The target was a prophage protein from Enterobacterales.

Target sequence: MKYTMKVYKNSPDYHTFLKARFDKSNSGQSFEWAGHRWAYEVTSFDDTGDYELLYRFDDNPYPEEVSVTTDDMTIRDYFAAKALGLCFAQYLNHAEAEGFQDGWRDGVAADAYQMADAMLRAREAS

Starting minibinder sequence: SREELARLILRAESMAIDAGVSASDIVFFLSKALDLLEDADDEEGEEEALDFIESFMDWVERRRSQ

In silico complex, binder last:
């Protein structure tokens, strides 16, 4: 049976989790945090708030790979991930002059998916 | 400064792409780094963002060496 834990963004443990997520203990599939070895599964939310879902990597009799998401990731999501950094860089150039504006995250994400959709259309037209 | 941190985030992403880091890890990093940057109201908040970015960059270099 898989043991899981939710690390809520508003919890006092969240910042220590962020410090551990990519620290020296992270072997590529798991990391040490709060006395156990965990693997990151997904970012989600519930009525309490936003959270990161972890599962026990060292006690899991059915280890599930965090990166199996490549089979679950649509090609649209793959293109959006590739575009996200470029869209952020473009936004950053404007923000240096005028500061970060409300809703900038939503705007950058929307631009990345608009680019992904354009790439899908171009691929289909070829 | 925020500008310096934002540029470092972009450098970290570029390093991760060149190293073949999974899209899932890159998206996680970008999402949380940008959250930290937006929420940073003081020097301690900026230091937390810097530490997270540097931790990711060091992790990327360790992956590249393997």
């Amino acid at each position: 049976m898989k043991y899981t834990m939710k690390v809520y963004k508003n919890s006092p443990d969240y910042h220590t989790f962020l410090k551990a997520r990519f620290d020296k203990s992270n072997s590529g599939q798991s990391f040490e945090w709060a006395g156990h070895r965990w693997a990151y599964e997904v970012t989600s939310f519930d009525d309490t708030g936003d959270y990161e879902l972890l599962y026990r990597f060292d006690d899991n009799p059915y280890p599930e790979e965090v990166s199996v998401t490549t089979d679950d990731m649509t090609i649209r999501d793959y293109f959006a991930a590739k575009a996200l950094g470029l869209c952020f860089a473009q936004y950053l150039n404007h923000a240096e002059a005028e500061g970060f504006q409300d809703g900038w995250r939503d705007g950058v994400a929307a631009d990345a998916y608009q680019m992904a959709d354009a790439m899908l259309r171009a691929r289909e037209a070829s | 400064s925020r500008e310096e941190l934002a540029r470092l985030i972009l450098r970290a992403e570029s390093m991760a792409i060149d190293a073949g880091v999974s899209a899932s890890d890159i998206v996680f990093f970008l999402s949380k780094a940008l959250d930290l940057l937006e929420d940073a109201d003081d020097e301690e908040g900026e230091e937390e963002a810097l530490d997270f970015i540097e931790s990711f960059m060091d992790w990327v270099e360790r992956r590249r060496s393997q």

All structures and binding effects here were predicted from modelled interfaces, not measured.

## Candidate 1

The binder substitutions Arg2Phe and Glu38Val left the modelled interface about as good as before. Phe2 rested against target Phe100, which Arg2 had only grazed. Val38 gave up a salt bridge to target Arg105 and met target Phe100 and Trp104 instead. The new nonpolar contacts may have offset the lost charge pair. The starting design remained the incumbent.

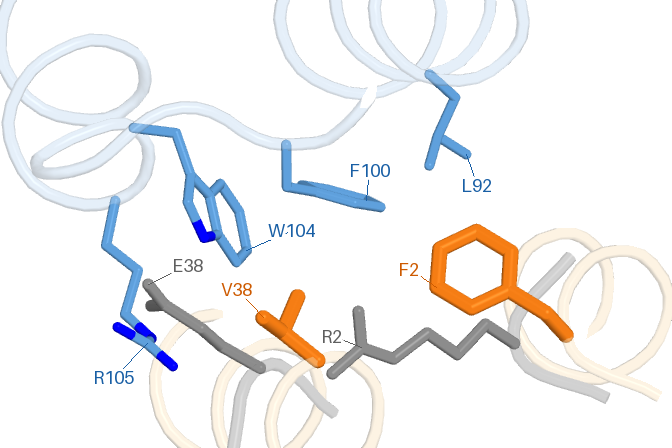
Arg2Phe and Glu38Val near target Phe100, Trp104 and Arg105, with old side chains gray, new ones orange and target residues blue. Dashes in these pictures mark polar contacts in a single prediction; some don't hold up in repeat predictions, and the text doesn't count them.

## Candidate 2

Lys32Arg with Glu48Arg was computed to be neutral and was not kept. Arg32 retained the salt bridge to target Glu52 and added a hydrogen bond to target Thr43, but approached the like charge of target Lys9. Arg48 still touched target His15, without the glutamate's hydrogen bond.

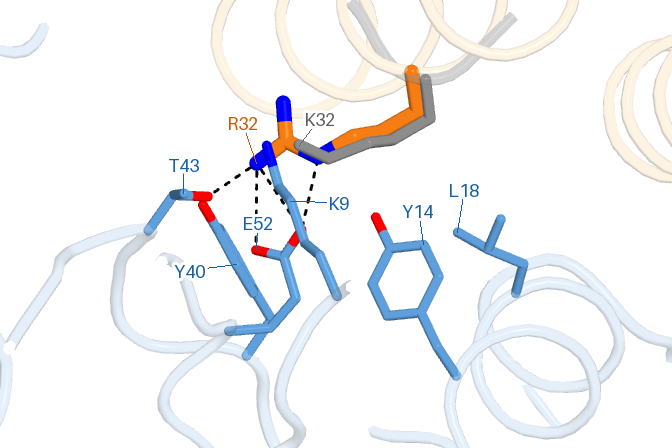
Lys32Arg with target Lys9, Leu18, Thr43 and Glu52.

## Candidate 3

With Leu10Ile and Glu48Lys, the binder was about as likely to bind, by the model. Ile10 kept target Phe88 and Ala89 but lost Gly85. Lys48 also gave up the hydrogen bond to target His15, suggesting that this bond was dispensable. The incumbent stayed.

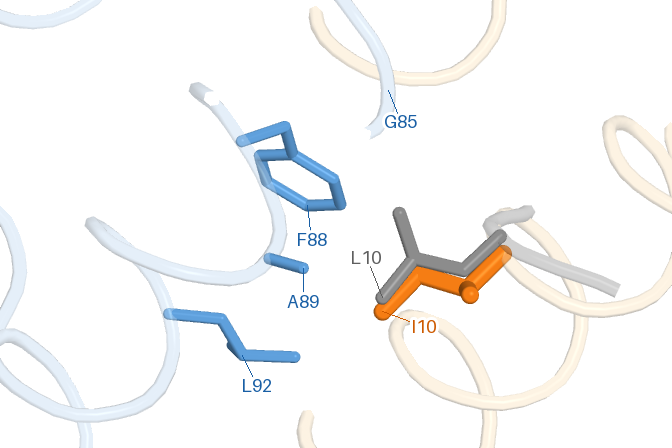
Leu10Ile with target Gly85, Phe88 and Ala89.

## Candidate 4

Phe56Tyr and Arg62Tyr were computed to be strongly unfavorable and were dropped. No reliable bound arrangement emerged. In the incumbent, Phe56 lay against target Phe22, and Arg62 hydrogen-bonded to the backbone of target Phe22 and Asp23. A hydroxyl in a nonpolar contact or a poorly fitting ring at position 62 could have been responsible.

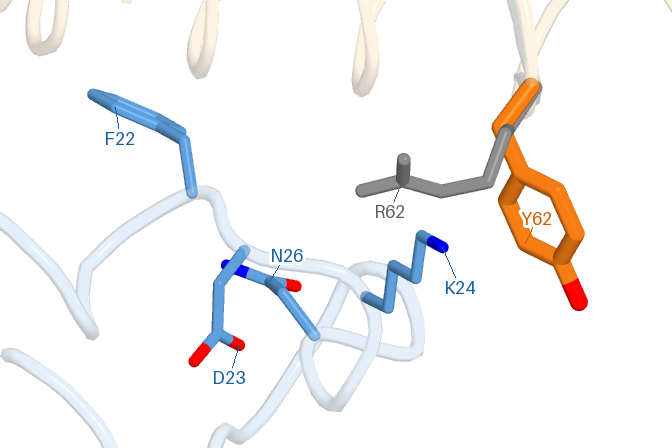
Arg62Tyr laid onto the earlier pose, near target Phe22, Asp23 and Lys24.

## Candidate 5

Ser55Ala and Arg62Glu made little difference to the modelled interface and were set aside. Both removed hydrogen bonds to the target backbone around Phe22. Elsewhere, binder Ser31 and Lys32 gained hydrogen bonds to target Arg105 and Thr43, respectively, perhaps compensating. Losing the bonds from Arg62 therefore seemed insufficient to explain candidate 4.

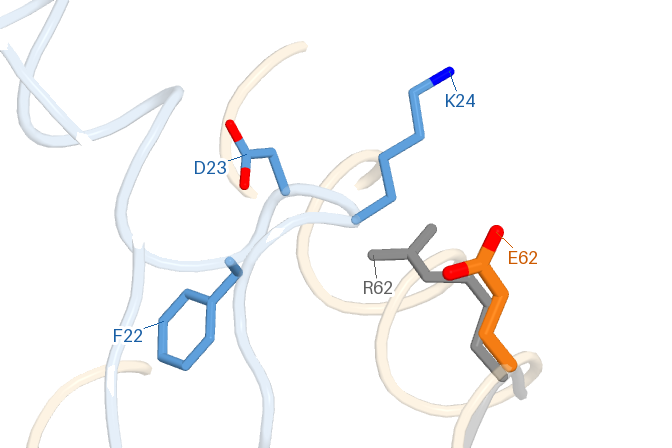
Arg62Glu with target Phe22, Asp23 and Lys24.

## Candidate 6

After Val27Leu and Trp59Phe, the modelled interface improved. Leu27 left the valine's contact with target Ala81 and only brushed target Leu84. Phe59 lost the tryptophan's hydrogen bond to target Asn26 but lay against target Phe22, Asn26 and Gly28. The smaller ring may have fitted this loop better, though neither substitution was tested alone. This became the incumbent.

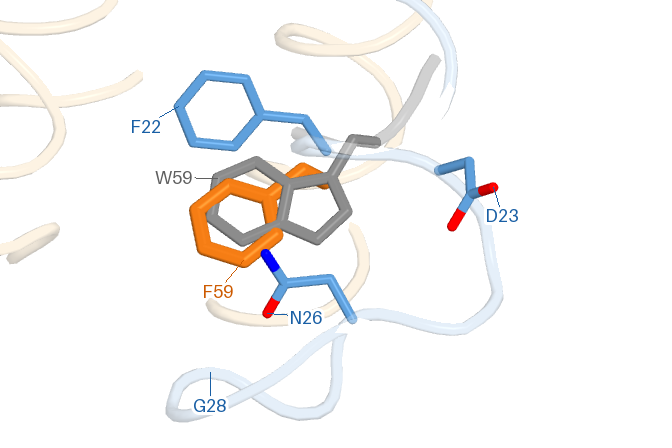
Trp59Phe with target Phe22, Asn26 and Gly28.

## Candidate 7

Asp25Arg, Lys32Phe and Gln66Val made the binder far less likely to bind, by the model, and were discarded. The complex could not be placed with confidence. Asp25 had paired with target Arg21 and Lys32 with target Glu52, while Gln66 had hardly reached the target. Removing both salt bridges and setting arginine opposite arginine was a plausible cause.

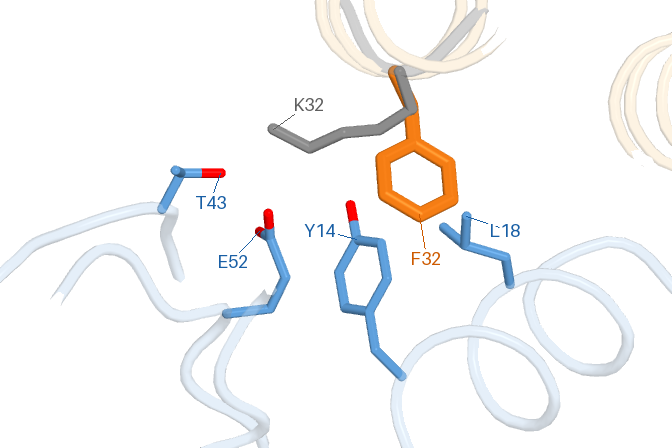
Lys32Phe laid onto the earlier pose, near target Leu18, Thr43 and Glu52.

## Candidate 8

The pair Ala6Ile and Leu10Ile was computed to be roughly neutral. Ala6 had touched target Phe88 and Leu92, and Leu10 target Gly85, Phe88 and Ala89. In the new pose, neither isoleucine held a steady contact. The contacts did not explain why this cost so little, and the incumbent was retained.

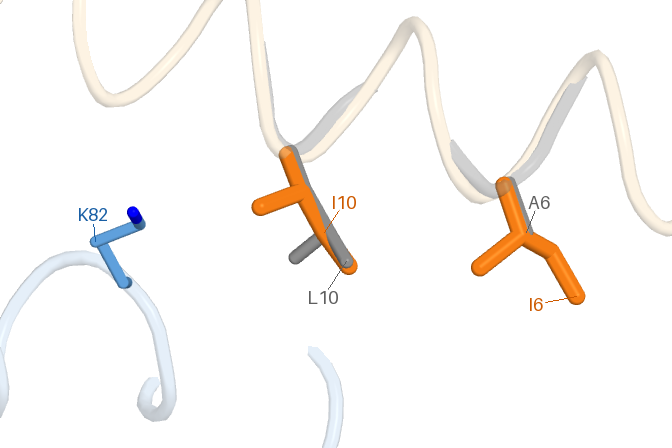
Ala6Ile and Leu10Ile near target Lys82, with the old binder laid onto the new pose.

## Candidate 9

With Phe28Val, Leu34Lys and Asp35Ser, the modelled interface deteriorated sharply. No dependable pose remained, and none was kept. Phe28 had nestled among target Phe17, Leu18, Arg21, Phe22 and Tyr40, a space valine would probably underfill. Lys34 put a charge where leucine had met target Phe88 and Trp104. Ser35 could not replace the salt bridges to target Lys9 and Arg105. Any of these could have contributed.

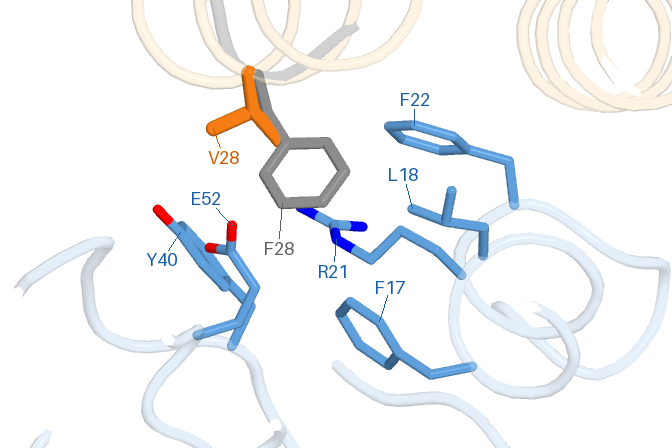
Phe28Val laid onto the earlier pose, among target Phe17, Leu18, Arg21, Phe22 and Tyr40.

## Candidate 10

Ile17Val, Phe28Tyr and Arg62Glu were computed to be highly unfavorable and were not adopted. Val17 kept the contact with target Lys82, while Glu62 again lost the backbone hydrogen bonds. Tyr28 hydrogen-bonded to target Glu52 but withdrew from target Phe17, Leu18 and Tyr40. Since Arg62Glu had been tolerated in candidate 5, suspicion fell on the tyrosine, whose hydroxyl may have drawn the ring out of its pocket.

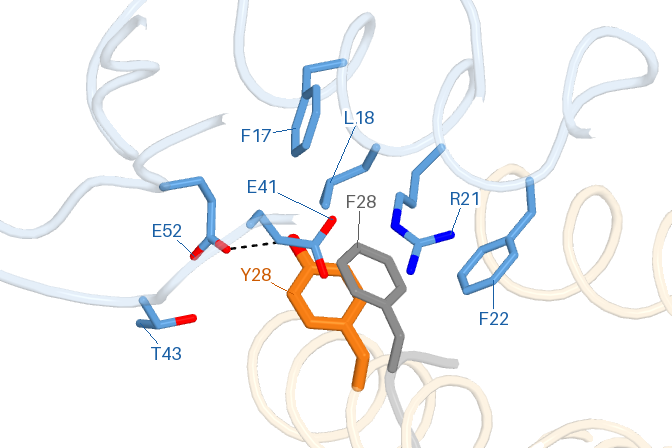
Phe28Tyr with target Phe17, Leu18, Phe22 and Glu52.

## Candidate 11

Asp35Ser together with Glu38Ile left the binder much less likely to bind, by the model. Ser35 offered only a hydrogen bond to target Lys9, replacing salt bridges to that residue and target Arg105. Ile38 lost the glutamate's contact with target Trp104. Valine at 38 had been tolerated in candidate 1, so the missing charge at 35 seemed the likelier cause. The incumbent stood.

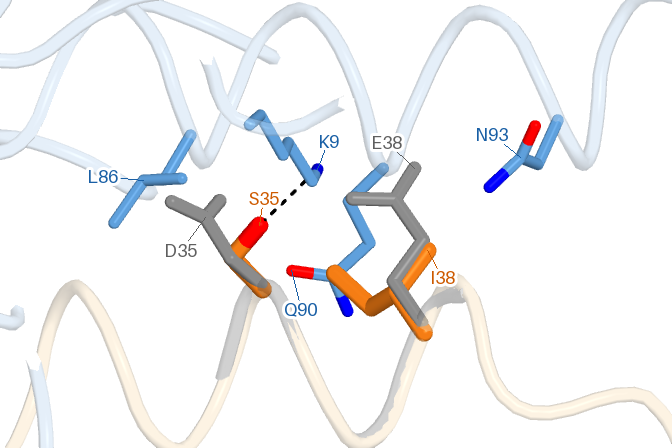
Asp35Ser and Glu38Ile with target Lys9, Leu86, Gln90 and Asn93, the old binder laid onto the new pose.

## Candidate 12

Glu3Leu and Ala6Gly were computed to be favorable. Glu3 had only skimmed the like-charged target Glu96, whereas Leu3 settled against target Ala95, Glu96 and Phe100. Gly6 largely gave up target Phe88 and Leu92, but binder Leu37 gained target Phe88, Phe100 and Trp104. Fuller coverage of this aromatic patch may have driven the gain. Both substitutions entered the incumbent.

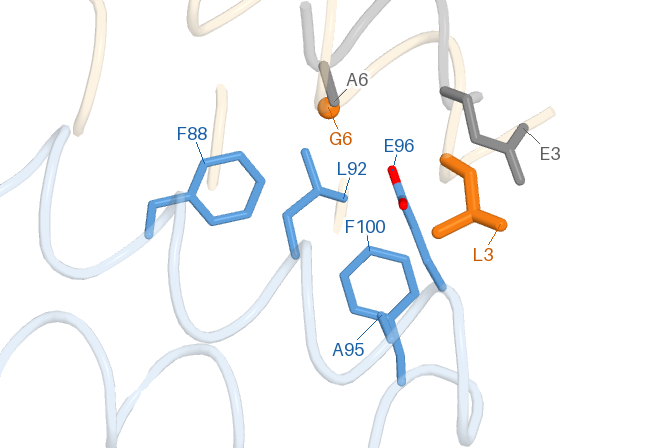
Glu3Leu and Ala6Gly with target Phe88, Leu92, Ala95, Glu96 and Phe100.

## Candidate 13

The modelled interface deteriorated with Arg2Lys, Gly6Ala and Glu48Phe. Lys2 kept target Phe100, and Ala6 regained target Phe88 and Leu92. Phe48 traded the hydrogen bond to target His15 for packing along target His15, Leu18 and Lys19. These mostly added contacts did not account for the decline, and the set was dropped.

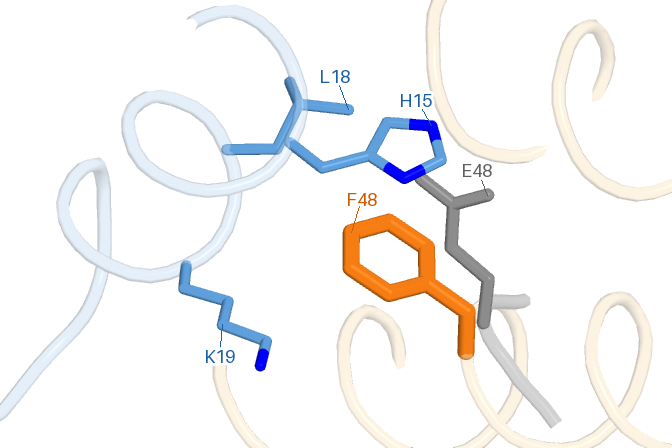
Glu48Phe with target His15, Leu18 and Lys19.

## Candidate 14

Leu30Phe and Glu48Asp were computed to be unfavorable, leaving the incumbent in place. Phe30 reached beyond target Leu84 to Gly85 and Phe88, while Asp48 lost the hydrogen bond to target His15. Binder Arg63 also lost its bond to the backbone of target Ser27. Because earlier candidates had tolerated losing the His15 bond, crowding by the new ring was a possible explanation.

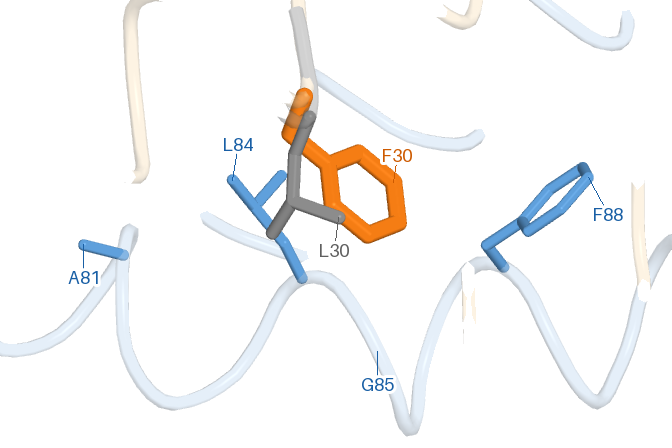
Leu30Phe with target Leu84, Gly85 and Phe88.

## Candidate 15

Carrying Ser1Gly, Asp42Thr and Glu48Phe, the binder was more likely to bind, by the model, and became the incumbent. Positions 1 and 42 had no stable target contact before or after. Phe48 again spread from target His15 to Leu18 and Lys19, and binder Leu34 gained target Leu84. The ring's wider nonpolar contact may have helped, but candidate 13 had contained it too, so the accompanying substitutions evidently mattered.

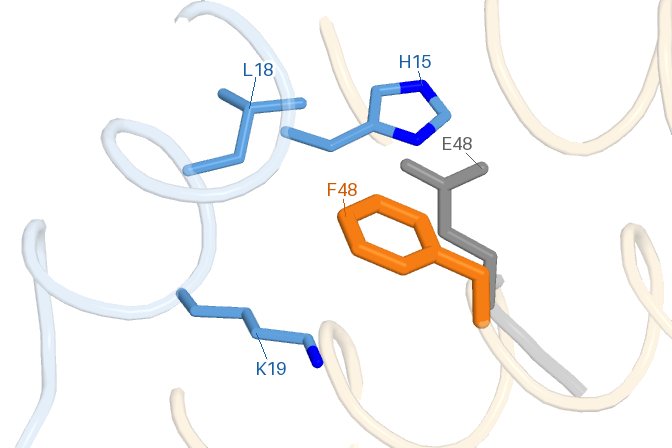
Glu48Phe beside target His15, Leu18 and Lys19.

## Candidate 16

Leu3Ala, Glu13Ala and Phe52Trp lowered the modelled likelihood of binding and were not carried forward. Ala3 lost target Ala95 and Phe100, and Ala13 gave up an already faint contact. Trp52 kept target Leu18 and Phe22 and added a hydrogen bond to the Leu18 backbone. Binder Leu34 lost target Leu84, and binder Leu37 lost target Trp104. Thinner hydrophobic packing may have outweighed the new bond.

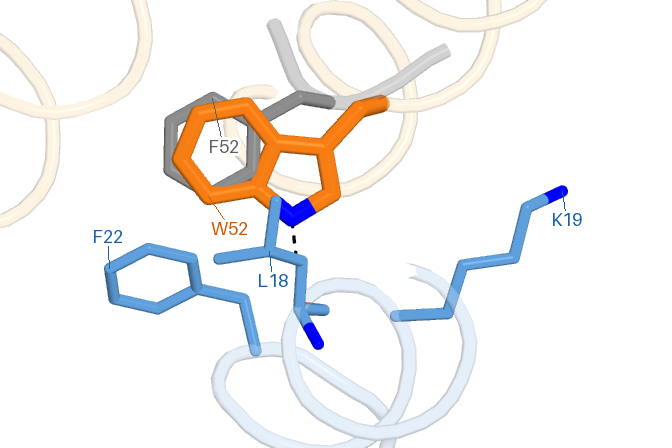
Phe52Trp with target Leu18, Lys19 and Phe22.

## Candidate 17

Under Arg7Pro and Glu13Arg, the modelled interface deteriorated. Pro7 touched target Leu92 but forfeited the salt bridge to target Glu96, and proline may also have distorted the binder's first helix. Arg13 gained a hydrogen bond to the backbone of target Lys82, while binder Ala23 and Leu27 lost target Met73. The incumbent was kept.

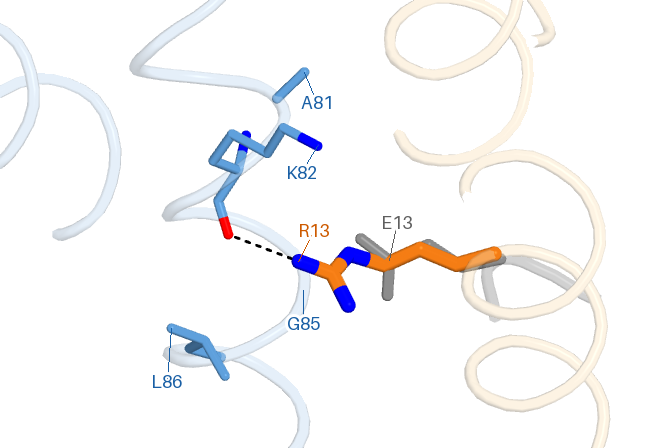
Glu13Arg with target Ala81, Lys82 and Gly85.

## Final design

Candidate 15 was the overall best, carrying Ser1Gly, Glu3Leu, Ala6Gly, Val27Leu, Asp42Thr, Glu48Phe and Trp59Phe. Its interface was confidently predicted, and by the model it was far more likely to bind than the starting design.

Final sequence: GRLELGRLILRAESMAIDAGVSASDILFFLSKALDLLEDADTEEGEEFALDFIESFMDFVERRRSQ

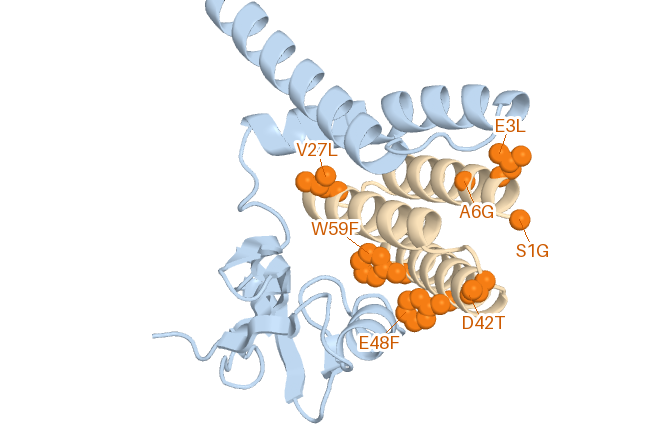
The final complex, with the target pale blue, the binder pale orange and side chains that differ from the start as orange spheres.

The predictions favored covering two hydrophobic regions of the target, although every lesson came from combined substitutions. Around target Leu18 and Phe22, they favored binder phenylalanines at 28, 52, 56 and 59, with Phe48 extending the contact in one setting. Along target Leu84, Phe88, Phe100 and Trp104, they favored binder leucines at 3, 30, 34 and 37, with Leu27 against target Met73 and Ala81.

Complementary charges flanked this packing: binder Asp25 with target Arg21, binder Lys32 with target Glu52, binder Asp35 with target Lys9 and Arg105, and binder Arg7 with target Glu96. Binder positions 10, 38, 55 and 62 tolerated some change. The predictions argued against removing those salt bridges, shrinking binder residues 3 or 28, adding hydroxyls at 28 or 56, placing a charge at 34, enlarging 30 or 52, or putting proline in the first helix.